A site made of exposed hydrophobic side chains beside a largely polar loop asks two things of a binder. It has to cover the greasy patch closely enough to exclude water, and it has to meet the loop without leaving buried polar groups short of hydrogen-bond partners. Here the site belongs to a peptide ABC transporter substrate-binding protein from Cyanobacteriota, possibly one domain of it, and the binder is a 116-residue nanobody.

Target sequence: MAQEFVSVSTDAPLPSVASQMQPPAPPNRECLKHILIGSPQVVRSTIHNLHVRGYAEVTAWSPLQPTTNPGEVMSVLLRYVVRE

Starting nanobody: EVQLVESGGGLVQPGRSLTLSCAASGFSVSMATLGWYRQAPGKQRELVAAIVLELAMYADSVKGRFTISRDNAKNSIYLQMNSLRPEDTALYYCAATDLNTRQEYWGQGTQVTVSS

Here is the predicted structure of the unmutated complex.
Amino acid sequence: MAQEFVSVSTDAPLPSVASQMQPPAPPNRECLKHILIGSPQVVRSTIHNLHVRGYAEVTAWSPLQPTTNPGEVMSVLLRYVVRE
Amino acid sequence: EVQLVESGGGLVQPGRSLTLSCAASGFSVSMATLGWYRQAPGKQRELVAAIVLELAMYADSVKGRFTISRDNAKNSIYLQMNSLRPEDTALYYCAATDLNTRQEYWGQGTQVTVSS
Repeated sequence: MAQEFVSVSTDAPLPSVASQMQPPAPPNRECLKHILIGSPQVVRSTIHNLHVRGYAEVTAWSPLQPTTNPGEVMSVLLRYVVRE
Repeated sequence: EVQLVESGGGLVQPGRSLTLSCAASGFSVSMATLGWYRQAPGKQRELVAAIVLELAMYADSVKGRFTISRDNAKNSIYLQMNSLRPEDTALYYCAATDLNTRQEYWGQGTQVTVSS
């Protein structure tokens, strides 16, 4: 596990001054991380399909970036979902 | 005010090792896609290694020789380059996409030259 400043998607609530911090996520939420990897056509098509189904906006996905495999791209979506 | 600053490049002999560092400021490396790219003269820039969330990936030409890593406490990214070859000679760039803002950032590059 990487060494990091506490606060991101950690499980512990912040101290009583939490309202003064820049909140990446509310204490009762978790970050669900998605990666799409595939050809540009399949990745774009999947992103559009998920939008049509009401799952996520097209623009919520990161810009298409190459992977280390030629002809392959990736895109990442973060969703914050309620814990419990 | 976002910066990516590479360091650690230089001239080395074939078969030797070199560690590149990339210090990030203005965003958290733990919430970004991270990559090392390289560009040799007259060639297209290529992705050499990346960390996407917790996954590391490598170009076939560097697998088993290069290792990408991240240090969240220092907000830094590293590329350990072992068994260097003349064909690894290139300008190496650190790059990141902040997953909260979806903004892409690039460093200025650090030169690696592998020569007898």

The target's strands supply the hydrophobic patch of Ile35, Ile37, Met74, Val76 and Leu78, along with Lys33. Its loop includes Trp61, Ser62, Pro63 and the stretch from Gln65 to Thr68. The nanobody meets them mainly through its binding loops, CDR1, CDR2 and CDR3.

Every structure and outcome here is computed rather than measured. Each trial alters the current lead, meaning the best design so far, beginning with the starting nanobody.

## Trial 1: Thr97Gln + Leu99Phe

What does Thr97Gln + Leu99Phe do to affinity for the target?

Prediction: It reduces it.

In the binder's CDR3, Thr97 grazes target Ser62, Pro63 and Gln65, while Leu99 rests on target Val76 and Leu78. With both enlarged, the nanobody has no reliable placement, and neither change can be blamed separately.

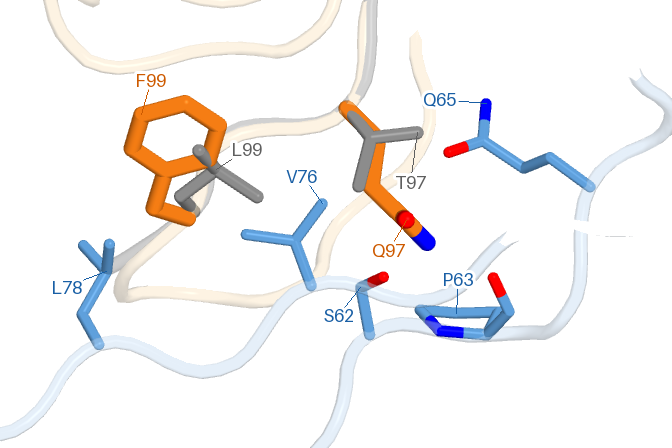
Thr97Gln + Leu99Phe laid onto the earlier pose, with old side chains gray, new ones orange, and target Ser62, Pro63, Gln65, Val76 and Leu78 blue. In every panel, a dashed line is a polar contact in that particular model; the discussion ignores those that don't recur across predictions.

## Trial 2: Thr97Ser

With Thr97Ser, does the binder hold the target more firmly?

Prediction: No, far less firmly.

Serine keeps threonine's hydroxyl but drops its methyl group, which may matter beside the target loop in this particular design. The variant's pose is too uncertain to confirm that.

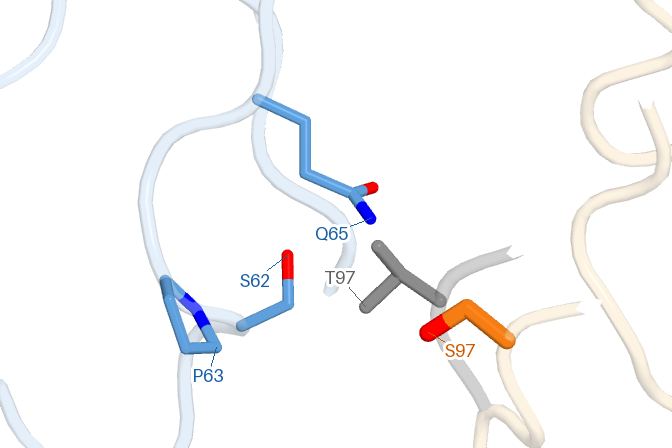
Thr97Ser with target Ser62, Pro63 and Gln65.

## Trial 3: Val52Leu + Tyr58Phe

Following Val52Leu + Tyr58Phe, how does the binder compare with the current lead?

Prediction: It binds far worse.

In CDR2, binder Val52 sits against target Ile35 and Met74, and binder Tyr58 makes a backbone hydrogen bond to target Thr68. The variant has no dependable pose. The longer leucine may crowd the patch, though its effect cannot be separated from losing the tyrosine hydroxyl.

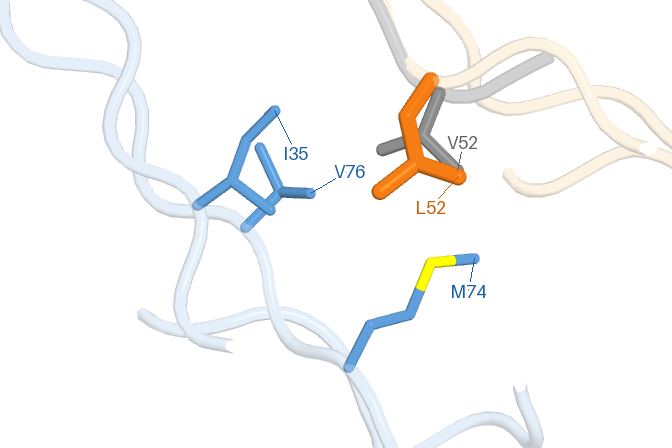
Val52Leu with target Ile35, Met74 and Val76.

## Trial 4: Met31Ile

What does Met31Ile do to affinity?

Prediction: It leaves it about the same.

Binder Met31, in CDR1, only brushes target Leu78. The branched isoleucine settles against that residue as the pose shifts, but the closer hydrophobic contact brings no clear advantage. Methionine stays.

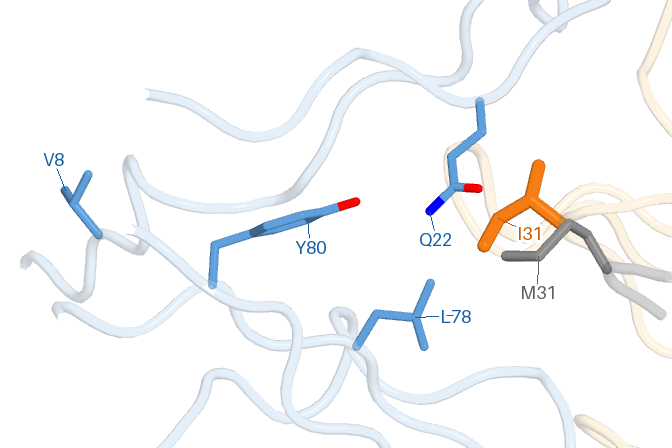
Met31Ile with target Val8, Gln22, Leu78 and Tyr80.

## Trial 5: Leu99Trp

Does Leu99Trp give the binder a firmer hold?

Prediction: Yes, a firmer one.

Tryptophan keeps leucine's contacts with target Val76 and Leu78 and also reaches Ser62. Its broad ring seems well suited to spanning strand and loop.

As the pose adjusts, binder Met31 packs against target Leu78 and binder Thr97 against target Pro63, while binder Thr33 trades its hydrogen bond to target Gln65 for packing. Binder Val52 and Arg102 let go of target Ile35 and Ala60, respectively. This variant becomes the current lead.

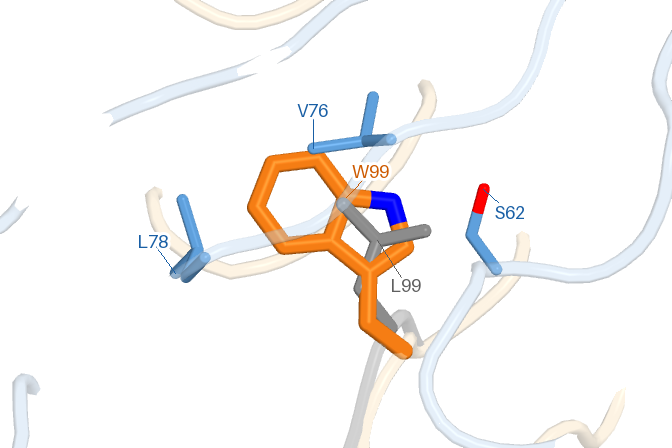
Leu99Trp with target Ser62, Val76 and Leu78, the old binder laid onto the new pose.

## Trial 6: Ala56Phe

After Ala56Phe, how does binding compare with the current lead?

Prediction: It is worse.

Neither side chain at this CDR2 position steadily touches the target, yet the binder moves. Its Thr33 and Val52 find new contacts, while its Met31, Thr33 and Leu53 lose target Leu78, Gln65 and Lys33, respectively. The added bulk probably acts indirectly.

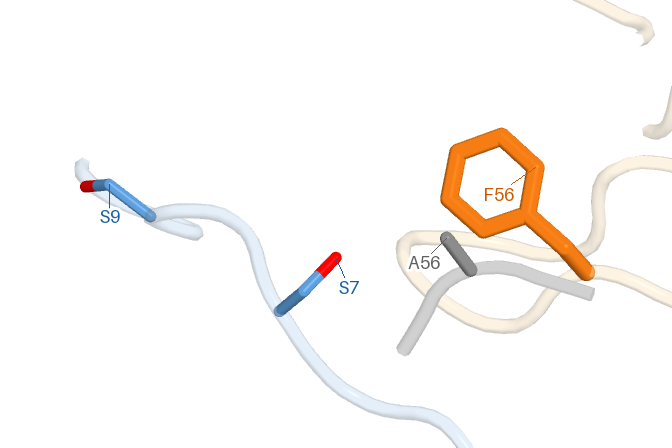
Ala56Phe with target Ser7 and Ser9.

## Trial 7: Gln103Glu

How does Gln103Glu affect affinity?

Prediction: It reduces it sharply.

This CDR3 change adds a negative charge, with no lasting target contact before or after. The shifted binder gains contacts, including a backbone hydrogen bond from its Leu34 to target Gln65, but its Met31 leaves target Leu78 and its Leu53 leaves target Lys33 and Ile35. Uncovering the strands may outweigh the gains.

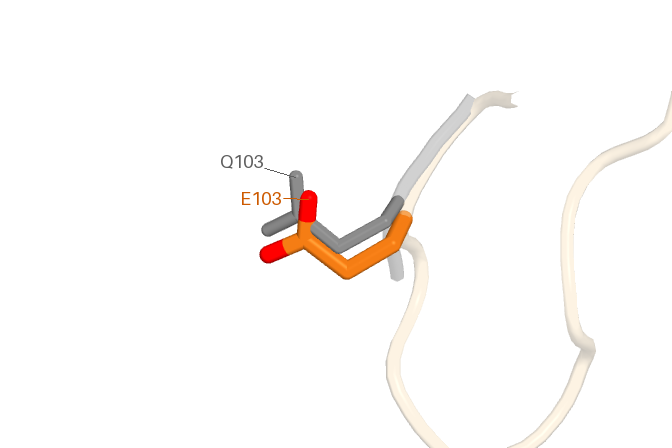
Gln103Glu, the old binder laid onto the new pose, with no target residue near enough to draw.

## Trial 8: Ser28Asp + Ser30Pro + Glu54Asp

With Ser28Asp + Ser30Pro + Glu54Asp, is the target held more firmly?

Prediction: No, much less firmly.

CDR1 gains a charge and a rigid proline, and an acidic side chain in CDR2 gets shorter. The pose shifts, but none of these residues, old or new, steadily meets the target, so contacts leave the loss unexplained.

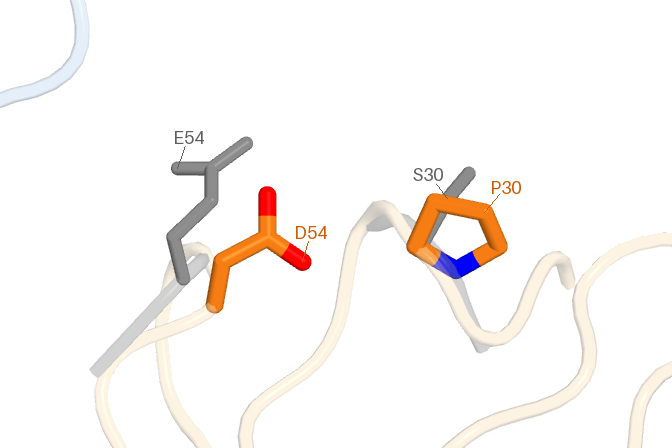
Glu54Asp and Ser30Pro in the new pose, with no target residue close enough to show.

## Trial 9: Tyr58Thr + Thr97Ser + Gln103Glu

Following Tyr58Thr + Thr97Ser + Gln103Glu, how does the binder measure up to the current lead?

Prediction: It binds better.

Binder Thr58 preserves the backbone hydrogen bond to target Thr68. Binder Ser97 gives up threonine's contact with target Pro63 but still packs against and hydrogen-bonds to Gln65. Binder Glu103 has no steady partner in the shifted pose.

Thr97Ser and Gln103Glu each do badly alone in earlier designs, so their effects evidently depend on the surrounding sequence. No single change can take the credit, and all three join Trp99 in the current lead.

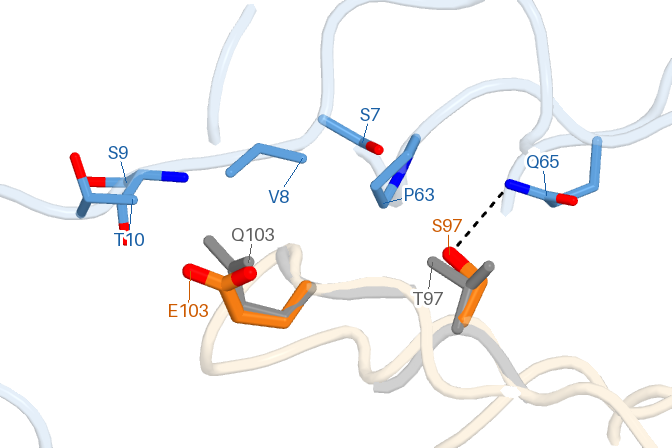
Thr97Ser and Gln103Glu in the new pose, with target Ser7 to Thr10, Pro63 and Gln65.

## Trial 10: Gly26Ala + Ser28Thr

What does Gly26Ala + Ser28Thr do to affinity?

Prediction: It greatly reduces it.

Each change adds a methyl group to CDR1. Position 26 stays off the interface, but the current lead's Ser28 lies against target Met21, a contact that threonine loses. Binder Met31 also slips off target Leu78, suggesting that CDR1 now sits less favorably.

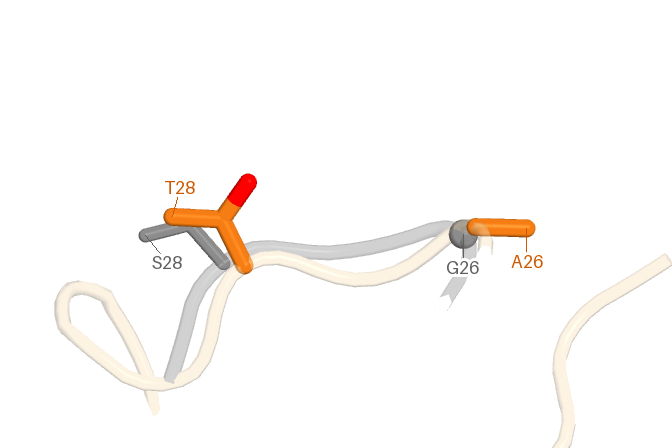
Gly26Ala + Ser28Thr in the new pose, with no target residue within drawing range.

## Trial 11: Gly26Phe + Thr33Ser

Does Gly26Phe + Thr33Ser tighten the binder's hold?

Prediction: No, it loosens it.

Binder Thr33 leans on target Gln65, whereas the smaller serine hardly reaches it. Binder Phe26, like the glycine, finds no steady partner. The missing methyl or the loss of glycine's flexibility could be responsible.

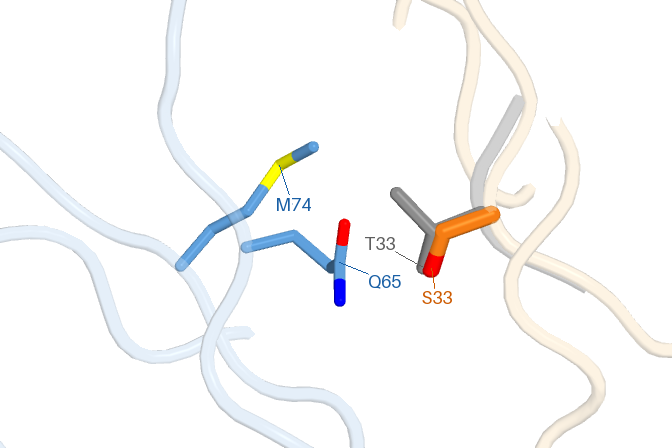
Thr33Ser with target Gln65 and Met74.

## Trial 12: Val52Trp

After Val52Trp, how does the binder compare with the current lead?

Prediction: It binds far worse.

Binder Val52 rests on target Met74, and with tryptophan no convincing pose emerges. The ring that helps at binder position 99 is probably too large for this spot.

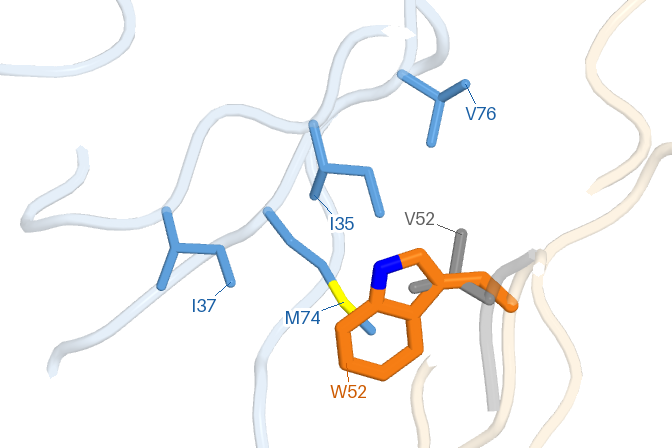
Val52Trp laid onto the earlier pose, with target Ile35, Ile37, Met74 and Val76.

## Trial 13: Met57Trp

What happens to affinity with Met57Trp?

Prediction: It falls steeply.

Binder Met57, in CDR2, lies across target Thr67, Thr68 and Met74. A flexible methionine can plausibly follow this junction of loop and strand where a rigid ring cannot, although the variant has no trustworthy pose to inspect.

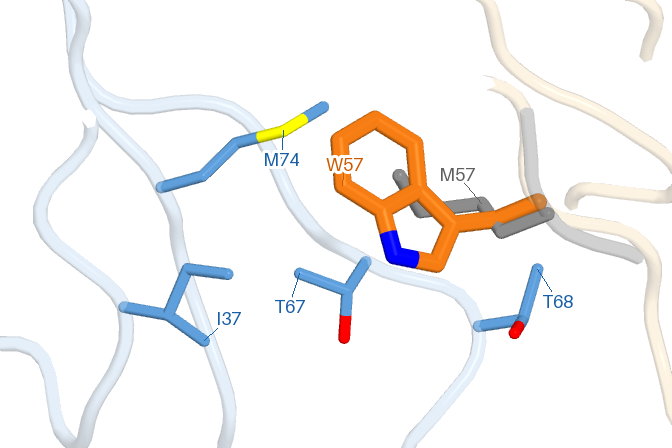
Met57Trp with target Ile37, Thr67, Thr68 and Met74.

## Trial 14: Met31Thr + Thr58Tyr + Ser97Thr

With Met31Thr + Thr58Tyr + Ser97Thr, does the binder hold on more firmly?

Prediction: No, far less firmly.

The shorter, more polar binder Thr31 loses target Leu78. Binder Tyr58 only skims target Thr68, without the backbone hydrogen bond, and binder Thr97 touches target Pro63 instead of bonding to Gln65. Binder Leu53 also leaves target Lys33 and Ile35. New contacts, including a hydrogen bond from binder Trp99 to the backbone of target Trp61, apparently cannot offset these combined losses.

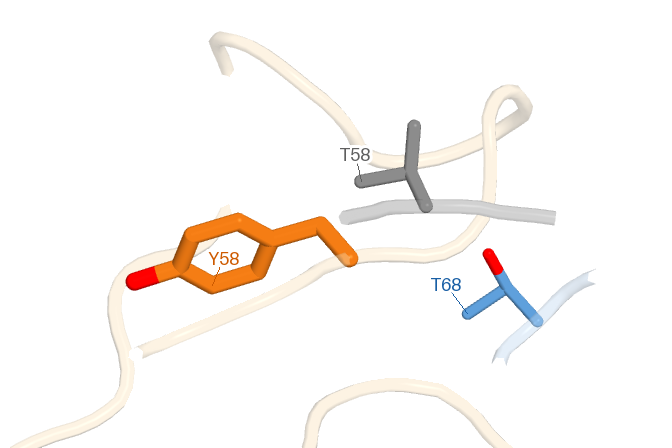
Thr58Tyr with target Thr68.

## Trial 15: Gly26Asn + Ser28Arg + Thr33Leu

Following Gly26Asn + Ser28Arg + Thr33Leu, how does binding compare with the current lead?

Prediction: It is much worse.

Binder Ser28 and Thr33 ordinarily touch target Met21 and Gln65, respectively, while binder Gly26 has no steady contact. Enlarging all three may overcrowd CDR1, but the variant cannot be placed reliably enough to tell.

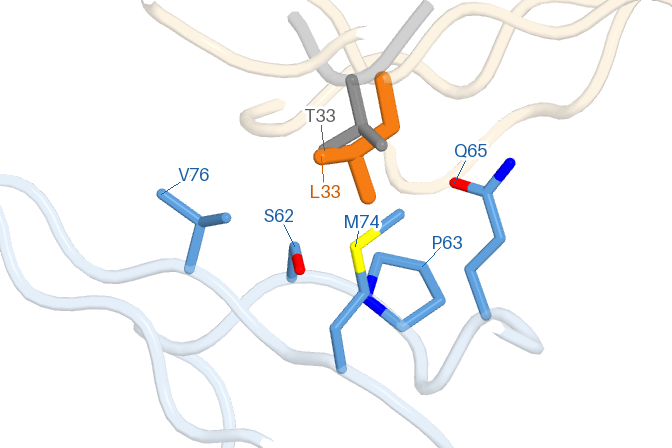
Thr33Leu with target Ser62, Pro63, Gln65, Met74 and Val76.

## Trial 16: Thr58Tyr + Thr101Ser

What does Thr58Tyr + Thr101Ser do to affinity?

Prediction: It reduces it substantially.

The binder adopts a different pose, and the backbone hydrogen bond from its position 58 to target Thr68 fades to a glancing touch. Binder position 101, in CDR3, has no steady contact either way. Tyrosine supports that bond in earlier leads, so any mismatch is likely specific to this sequence.

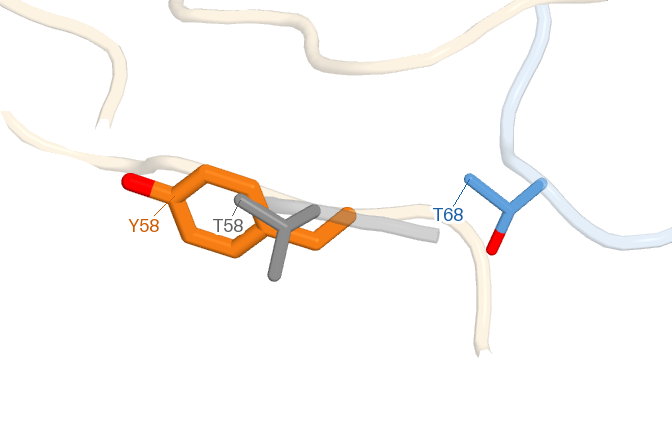
Thr58Tyr with target Thr68, the old binder laid onto the new pose.

## Trial 17: Ser97Val + Thr101Ser

Does Ser97Val + Thr101Ser make the binder hold more firmly?

Prediction: Yes, more firmly.

Binder Val97 gives up serine's hydrogen bond to target Gln65 but nestles against both Pro63 and Gln65. As the pose shifts, binder Val52 also reaches target Val76. Nonpolar packing on the proline ring may be worth more than a hydrogen bond that competes with water, though Ser101 could contribute despite making no steady contact. Both changes enter the current lead.

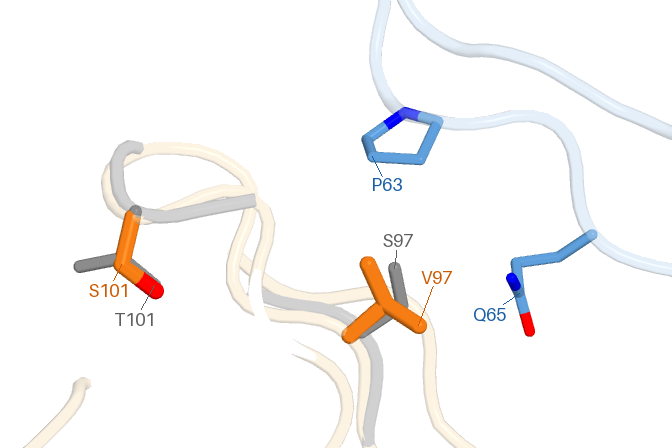
Ser97Val + Thr101Ser in the new pose, with target Pro63 and Gln65.

## Trial 18: Val52Tyr

Following Val52Tyr, how does the binder compare with the current lead?

Prediction: It binds far worse.

Valine touches target Met74 and Val76, whereas tyrosine touches Ile35 and Met74. Despite some new contacts elsewhere, binder Leu47, Leu53 and Met57 lose target Pro66, Val76 and Met74, respectively. The ring appears to find room at its neighbors' expense.

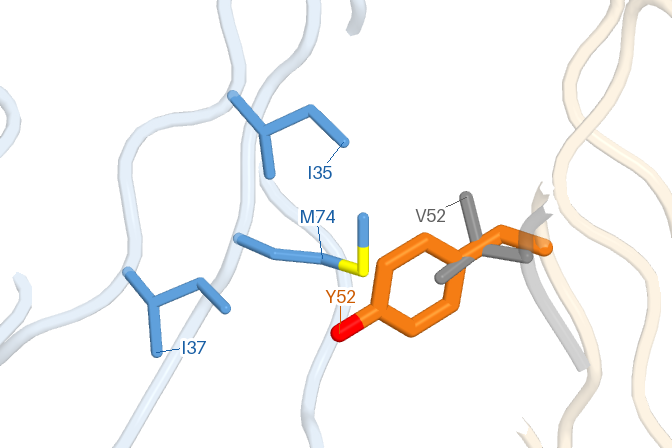
Val52Tyr in the new pose, with target Ile35, Ile37 and Met74.

## What this target wants

The best design comes from trial 17 and is predicted to bind far better than the start, with a confidently modelled interface. Its net changes are Tyr58Thr + Thr97Val + Leu99Trp + Thr101Ser + Gln103Glu.

Final nanobody: EVQLVESGGGLVQPGRSLTLSCAASGFSVSMATLGWYRQAPGKQRELVAAIVLELAMTADSVKGRFTISRDNAKNSIYLQMNSLRPEDTALYYCAAVDWNSREEYWGQGTQVTVSS

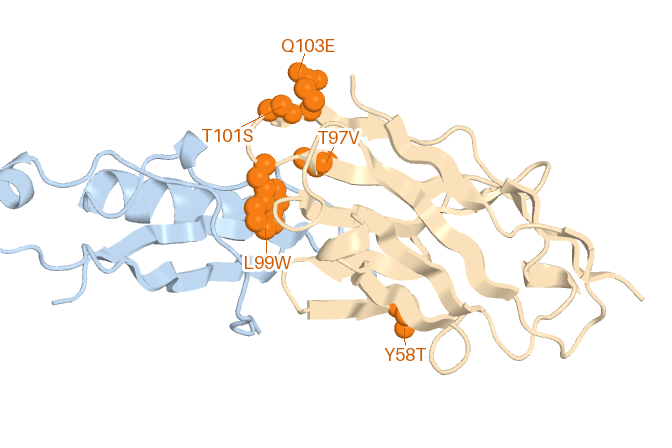
The whole final complex, with the target pale blue, the binder pale orange and side chains that differ from the start as orange spheres.

The predictions favor a closely fitted hydrophobic cover for the target's strands. Binder Trp99, the only improvement isolated as a single change, lays a large aromatic ring across target Ser62, Val76 and Leu78. Binder Met31, Val52, Leu53, Leu55 and Met57 complete the cover with nonaromatic, hydrophobic side chains.

Along the target loop, they favor compact residues: binder Thr33 against target Gln65, binder Val97 against target Pro63 and Gln65, and binder Thr58 with its backbone hydrogen bond to target Thr68. The binder's framework Leu47 covers target Pro66 to Thr68, while its Arg102 hydrogen-bonds to the backbone of target Thr59 and Trp61.

They disfavor bulky rings at binder positions 52, 56 and 57, and changes that pull binder Met31 off target Leu78 or binder Leu53 off target Lys33 and Ile35. Even positions without steady contacts can move the pose, and a change that fails alone can belong to a successful combination, so each is best judged in the sequence that will carry it.